A two-helix minibinder against the secretion protein Hcp

Hcp is the protein that forms the tube of the bacterial type VI secretion system, and the target here comes from the Comamonadaceae. Its binding site joins a leucine-rich helix to the face of neighbouring strands, with charged residues around the margin.

Target sequence: MSWTYDGKLDPDEALRLLDYLSGESGNDFSMMIESKGTPIEGESVRTYEDGKQRMDIGGYSYKSDVVIPPGSSKGKLRNYSFIVIRDCDAATASIASLMKSQDADLKVTVSVFKAGGDSSKDLQSHLEFVLEGARVNCHAIVTGGTPKRPCDIIFFDYTKLEIRSAPQQKTGARGAVRTCTFTGN

Starting binder, 66 residues: GSSSSSGLSAAEKRERKREVVAEMLEIYDDMAEDVIEEEGLNEEQARSTRNRFLVDFFIEWIKIFG

Modelled complex:
Amino acid sequence: MSWTYDGKLDPDEALRLLDYLSGESGNDFSMMIESKGTPIEGESVRTYEDGKQRMDIGGYSYKSDVVIPPGSSKGKLRNYSFIVIRDCDAATASIASLMKSQDADLKVTVSVFKAGGDSSKDLQSHLEFVLEGARVNCHAIVTGGTPKRPCDIIFFDYTKLEIRSAPQQKTGARGAVRTCTFTGN
Amino acid sequence: GSSSSSGLSAAEKRERKREVVAEMLEIYDDMAEDVIEEEGLNEEQARSTRNRFLVDFFIEWIKIFG
């Protein structure tokens, strides 16, 4: 009879997402959104290994869990919307258009870079989230933060998620990539 | 410095923000659950509804504290 609260955002996670708005520094994050194989043009000044255009983001949130139904020894994986918060820029209208057109086959790549690492060209990320069969579920523009500026809040739904992680070797090169793939139902 | 009226450290101010965030999240979560139950929404619709109310939480928080 109990209804689960499993979609609930943890208060500490919410605060961390909102810390970006207060001008706090953290790891550099980027996002690429591909529609039909073509990346949305972004304003990131980084040079990426694949040469594709990306946009900067201020924060992200990812969550998955396992629910074990009553009377079952087998759990069911649940994937939650992927949340992105960023400053509005040239990509904002493109993101809004993706939601308006209800494009449900986006590929979204969020890349996490170490703070104080390579800030120059040819940066390699050591943590990536790749969303496939994705769509923009919610998009809001809100003015806030320090300094006060317009920010995008974006919720992505997806049917497939891949997590890629790798160590940084002493040479600065990325070590072996480990991959986990989730296929949602 | 002559700022003695606050009385709260940075850590104490952050903990109070956390308490407000938790209370607000619970309110918005309860509103979403009320809509889900009232309209008899399926799992996908319920998830979309929860996301909508969570966005409303971010908007309200930013308006109050941004």

All structures and binding effects described here are computational estimates that only experiments could confirm. Each variant is built from the working design, the best so far, and compared with it.

Methionine in place of binder Phe58, with leucine in place of Ile62, leaves predicted binding about the same. Met58 gives up target Leu9, Leu17 and Ile85 but keeps Leu18 and Ile153 and gains Leu21, while Leu62 retains target Leu21 and Val142. This nonpolar patch seems to accept other hydrophobic shapes. Neither substitution is kept.

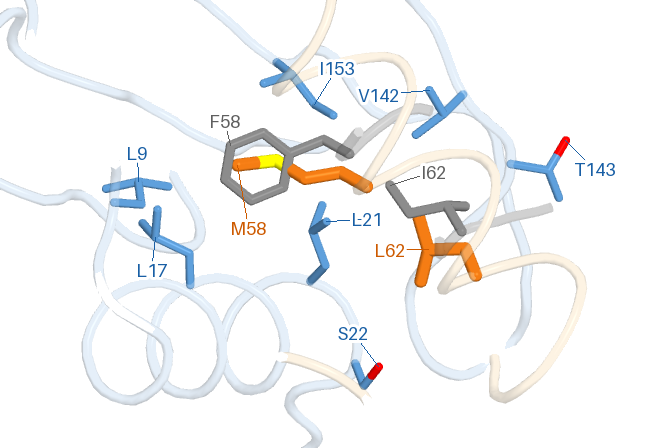
Methionine replaces Phe58 and leucine replaces Ile62 near target Leu21, Val142 and Ile153, with old side chains gray, new ones orange and target residues blue. The close-ups each come from a single predicted structure, whose polar contacts are dashed; the text counts only contacts that most of the models share.

Tryptophan in place of binder Ala22 makes little difference to predicted binding. Both side chains rest against target Pro11, and the much larger ring finds no further partner. Alanine stays.

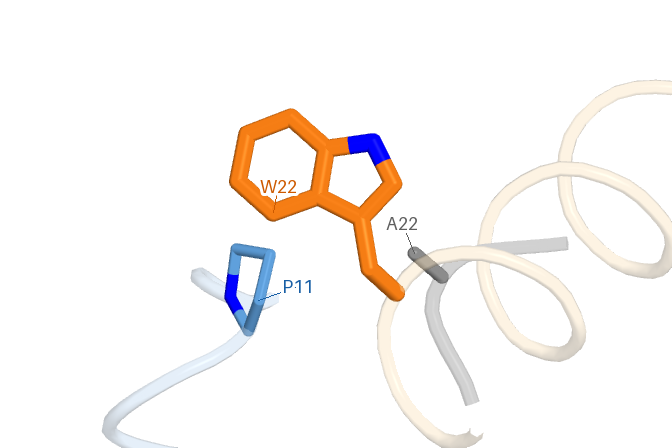
Tryptophan replaces Ala22 beside target Pro11.

A variant with lysine in place of Arg47 and leucine in place of Asn51 is predicted to bind about as tightly. Lys47 preserves the salt bridge to target Asp157 and adds hydrogen bonds to Ser2 and Thr4. Leu51 touches target Asn137 and Phe155 but cannot make asparagine's hydrogen bond to Asn137. Gains and losses may cancel, and the starting design stands.

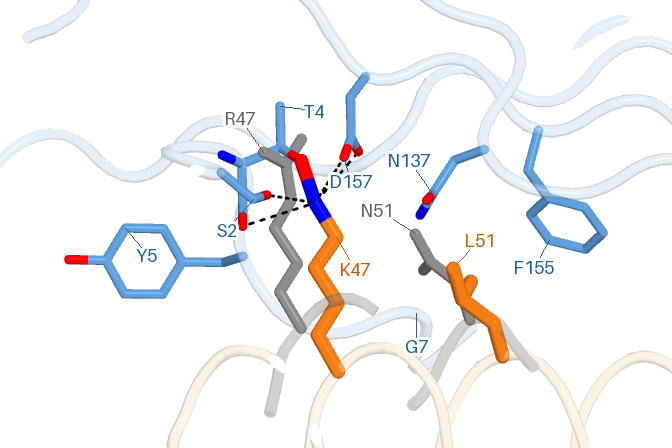
Lysine replaces Arg47 and leucine replaces Asn51 near target Ser2, Thr4, Asn137, Phe155 and Asp157.

With serine in place of binder Arg18 and lysine in place of Arg52, predicted binding is essentially unchanged. Ser18 trades a salt bridge with target Asp12 for a hydrogen bond and no longer reaches Pro11 or Leu15. Lys52 loses only a marginal contact with target Cys138. Neither arginine appears essential, though both remain in the working design.

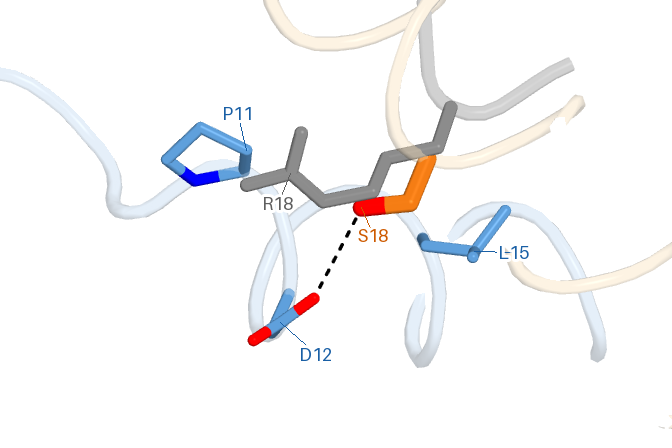
Serine replaces Arg18 near target Pro11, Asp12 and Leu15.

Glutamine in place of binder Ile59 makes predicted binding much stronger. Isoleucine lies against target Val142, whereas glutamine only grazes Ala140, Ile141 and Val142, so the local contacts do not explain the gain. Elsewhere, binder Lys17 gains a salt bridge to target Asp19, binder Val55 reaches target Ala140, and binder Phe58 exchanges target Leu9 for Leu21. The helices may be settling differently on the site. This variant becomes the working design.

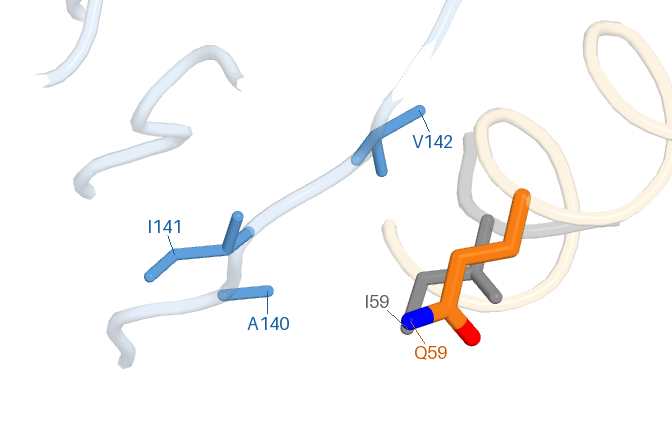
Glutamine replaces Ile59 beside target Ala140, Ile141 and Val142.

With glutamine in place of Ser48 and tyrosine in place of Phe58, the binder is predicted to bind far more weakly. Gln48 makes fuller contact with target Asn137, and Tyr58 keeps target Leu17, Leu18, Leu21 and Ile153, but the backbone hydrogen bond between binder Gly66 and target Gly145 disappears. Burying a hydroxyl among nonpolar side chains is a plausible cost, although the effects of the two substitutions cannot be separated. Both are dropped.

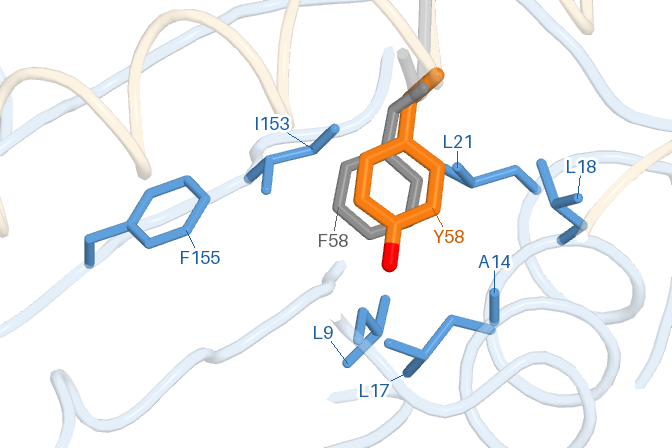
Tyrosine replaces Phe58 among target Leu17, Leu18, Leu21 and Ile153.

Serine in place of binder Val21 and alanine in place of Leu25 give much weaker predicted binding. Both original side chains cover target Pro11, and neither replacement does: Ser21 merely brushes target Leu15 and Leu18, while Ala25 meets target Leu9. Binder Lys17 also loses its salt bridge to target Asp19. The first helix probably needs more hydrophobic bulk here, and the variant is set aside.

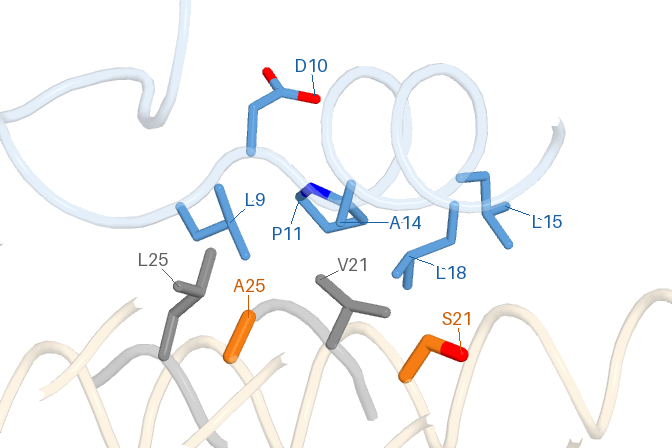
Serine replaces Val21 and alanine replaces Leu25 near target Leu9, Pro11, Leu15 and Leu18.

Lysine in place of Arg47, combined with phenylalanine in place of Trp61, yields a variant predicted to bind more weakly. Lys47 keeps the salt bridge to target Asp157 and forms hydrogen bonds to Ser2 and Thr4, and Phe61 still touches target Leu18. Binder Asn51 loses a hydrogen bond to target Ser81, which may contribute, but the contacts offer no clear cause. Neither substitution is carried forward.

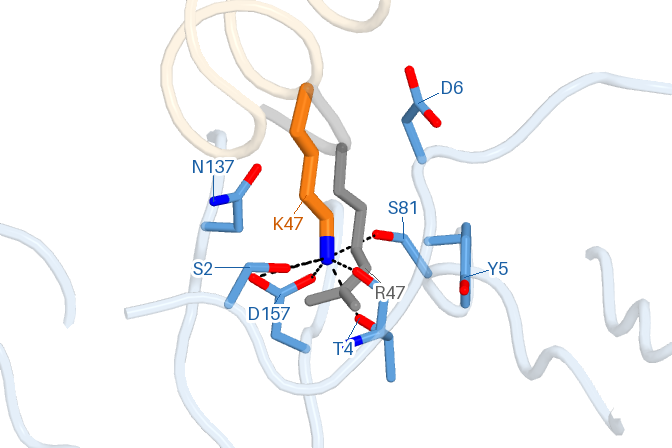
Lysine replaces Arg47 near target Ser2, Thr4, Tyr5, Asp6 and Asp157.

With glutamate in place of binder Ser6 and alanine in place of Val55, predicted binding is stronger. Position 6 lies in a loop and has no lasting target contact before or after. Ala55 releases target Ala140 but stays against Phe155. Meanwhile binder Gln59 gains a hydrogen bond to the backbone of target Ile141, and binder Phe58 regains target Leu9. A smaller side chain may let the helix fit the strands better, though neither substitution is tested alone. Both enter the working design.

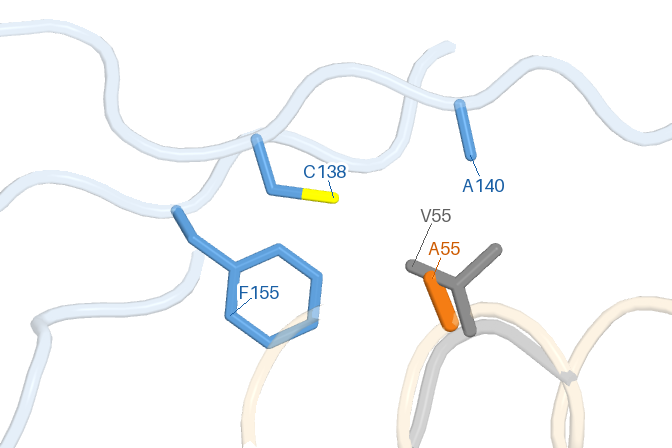
Alanine replaces Val55 near target Cys138, Ala140 and Phe155.

Isoleucine in place of binder Leu54 has no appreciable effect on predicted binding. Either isomer contacts target Leu9 and Phe155, suggesting that the position of the branch matters little. Leucine is retained.

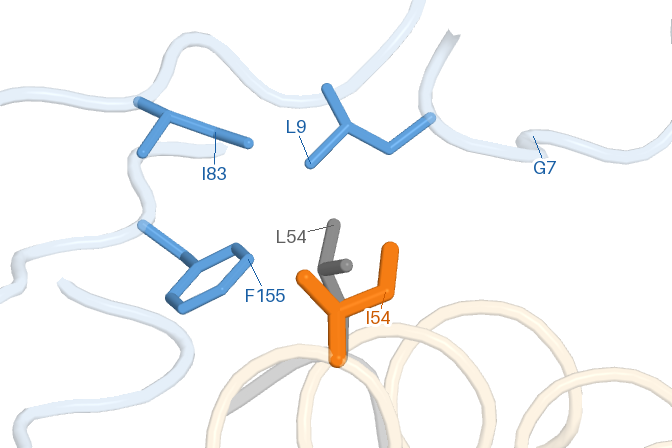
Isoleucine replaces Leu54 near target Leu9, Ile83 and Phe155.

Phenylalanine in place of binder Trp61, now on its own, leaves predicted binding much as it was. The smaller ring still lies on target Leu18, which binder Ile62 now also reaches. Either aromatic residue seems adequate in this setting, and the working design keeps tryptophan.

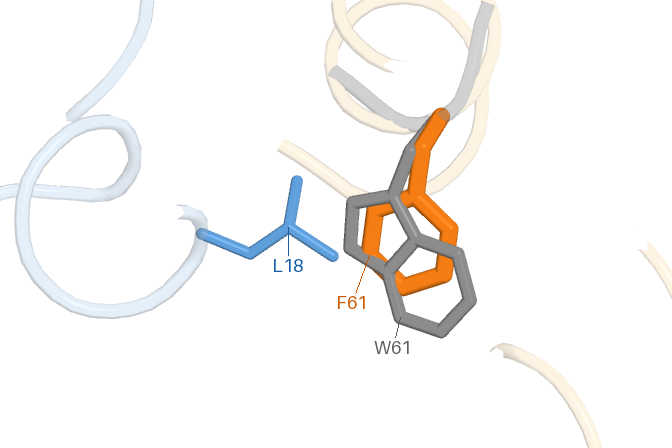
Phenylalanine replaces Trp61 beside target Leu18.

A variant carrying lysine in place of Arg47 and glutamine in place of Ile62 is predicted to bind more weakly. Lys47 stays by target Asp157, touches Ser81 and bonds to the Asn79 backbone. Gln62 keeps target Leu21 and Val142 and adds a hydrogen bond to the Thr143 backbone. However, binder Phe58 loses target Leu21, and binder Lys17 loses its salt bridge. The new hydrogen bonds may not repay the cost of putting an amide on a nonpolar surface. The pair is discarded.

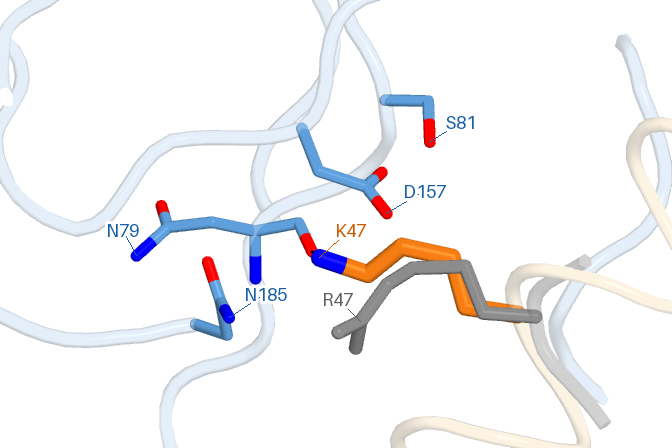
Lysine replaces Arg47 near target Asn79, Ser81, Asp157 and Asn185.

Arginine in place of binder Lys13, together with lysine in place of Arg47, gives similar predicted binding. Position 13 has no persistent target contact in either form, and Lys47 again touches target Asp157 and bonds to the Asn79 backbone. Since lysine is tolerated here, Gln62 is the likelier cause of the preceding loss. The working design is unchanged.

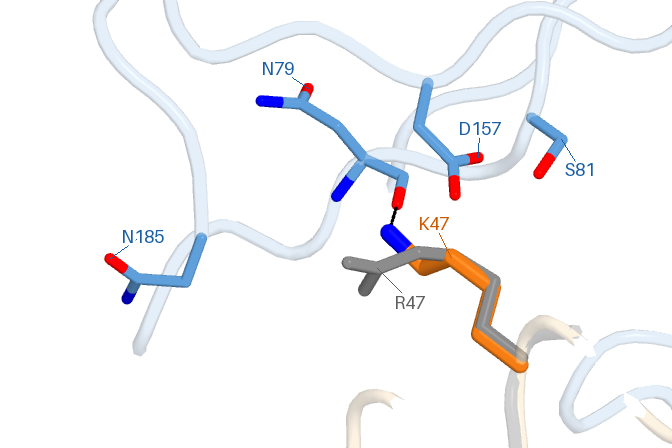
Lysine stands in place of Arg47 among target Asn79, Ser81, Asp157 and Asn185.

With phenylalanine in place of both Leu25 and Leu54 of the binder, predicted binding is far weaker. Position 25 shifts from target Pro11 to Leu9, while position 54 keeps target Phe155 but loses Leu9. Binder Phe58 loses that leucine too, and binder Asp29 parts from target Lys8. The added rings may crowd this region, though either could be chiefly responsible. Both leucines stay.

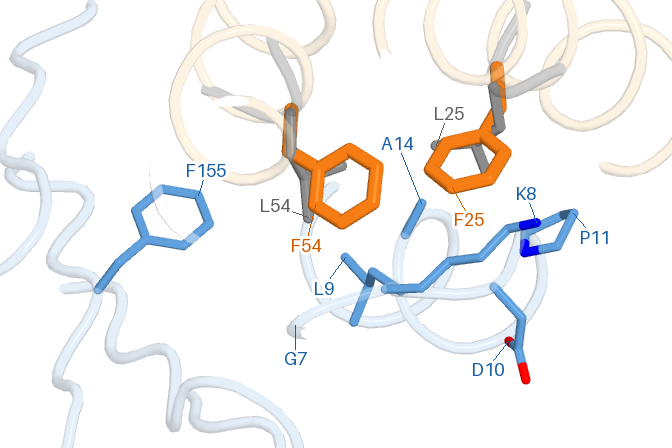
Phenylalanines replace Leu25 and Leu54 near target Lys8, Leu9, Pro11 and Phe155.

Valine in place of binder Ala55 and methionine in place of Ile62 leave predicted binding about level. Val55 recovers target Ala140, and Met62 keeps target Leu21 and Val142. Hydrogen bonds to the target backbone at Ile141 and Gly145 vanish without an evident penalty, so either methionine compensates or those bonds, and the small residue at 55, matter less than they seemed to. The variant is not adopted.

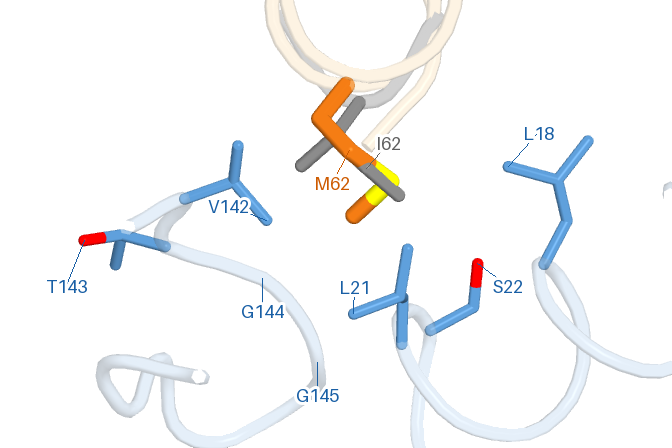
Methionine replaces Ile62 near target Leu18, Leu21, Val142 and Gly145.

The best design overall carries glutamate in place of Ser6, alanine in place of Val55 and glutamine in place of Ile59, and is predicted to bind much more tightly than the starting binder.

Final sequence: GSSSSEGLSAAEKRERKREVVAEMLEIYDDMAEDVIEEEGLNEEQARSTRNRFLADFFQEWIKIFG

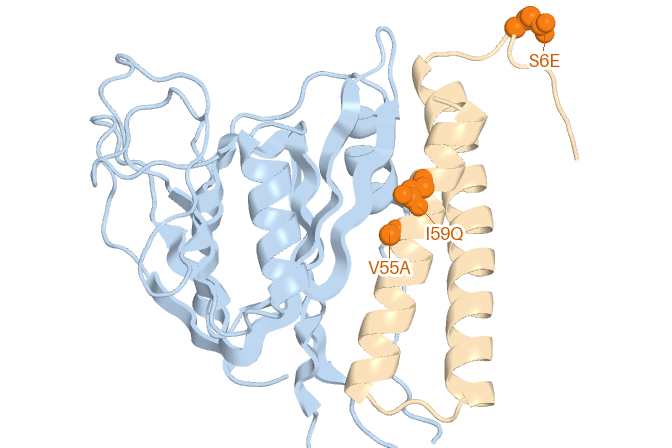
The final complex shows the target in pale blue and the binder in pale orange, with the substituted Glu6, Ala55 and Gln59 side chains as orange spheres.

Against this target, the predictions favor a closely fitted hydrophobic core with polar residues at its edge. Medium aliphatic side chains at binder positions 21 and 25 cover target Pro11, and leucine or isoleucine at 54 spans target Leu9 and Phe155. Nonpolar residues at 58 and 62 and an aromatic ring at 61 meet the leucines of the target helix. Beside the target strands, glutamine at 59 brings the clearest predicted gain, and alanine at 55 is favored when introduced with glutamate at 6. Around the edge, the best model pairs binder Arg14 and Lys17 with target Asp19, and binder Asn51 with target Ser81 and Asn137, although no variant isolates their value.

The predictions disfavor shrinking positions 21 and 25 together or placing rings at both 25 and 54. Less certainly, because each comes with a second substitution, they also argue against polar groups at 58 and 62. Extra hydrogen bonds, such as those from lysine at 47, are not in themselves a sign of stronger predicted binding.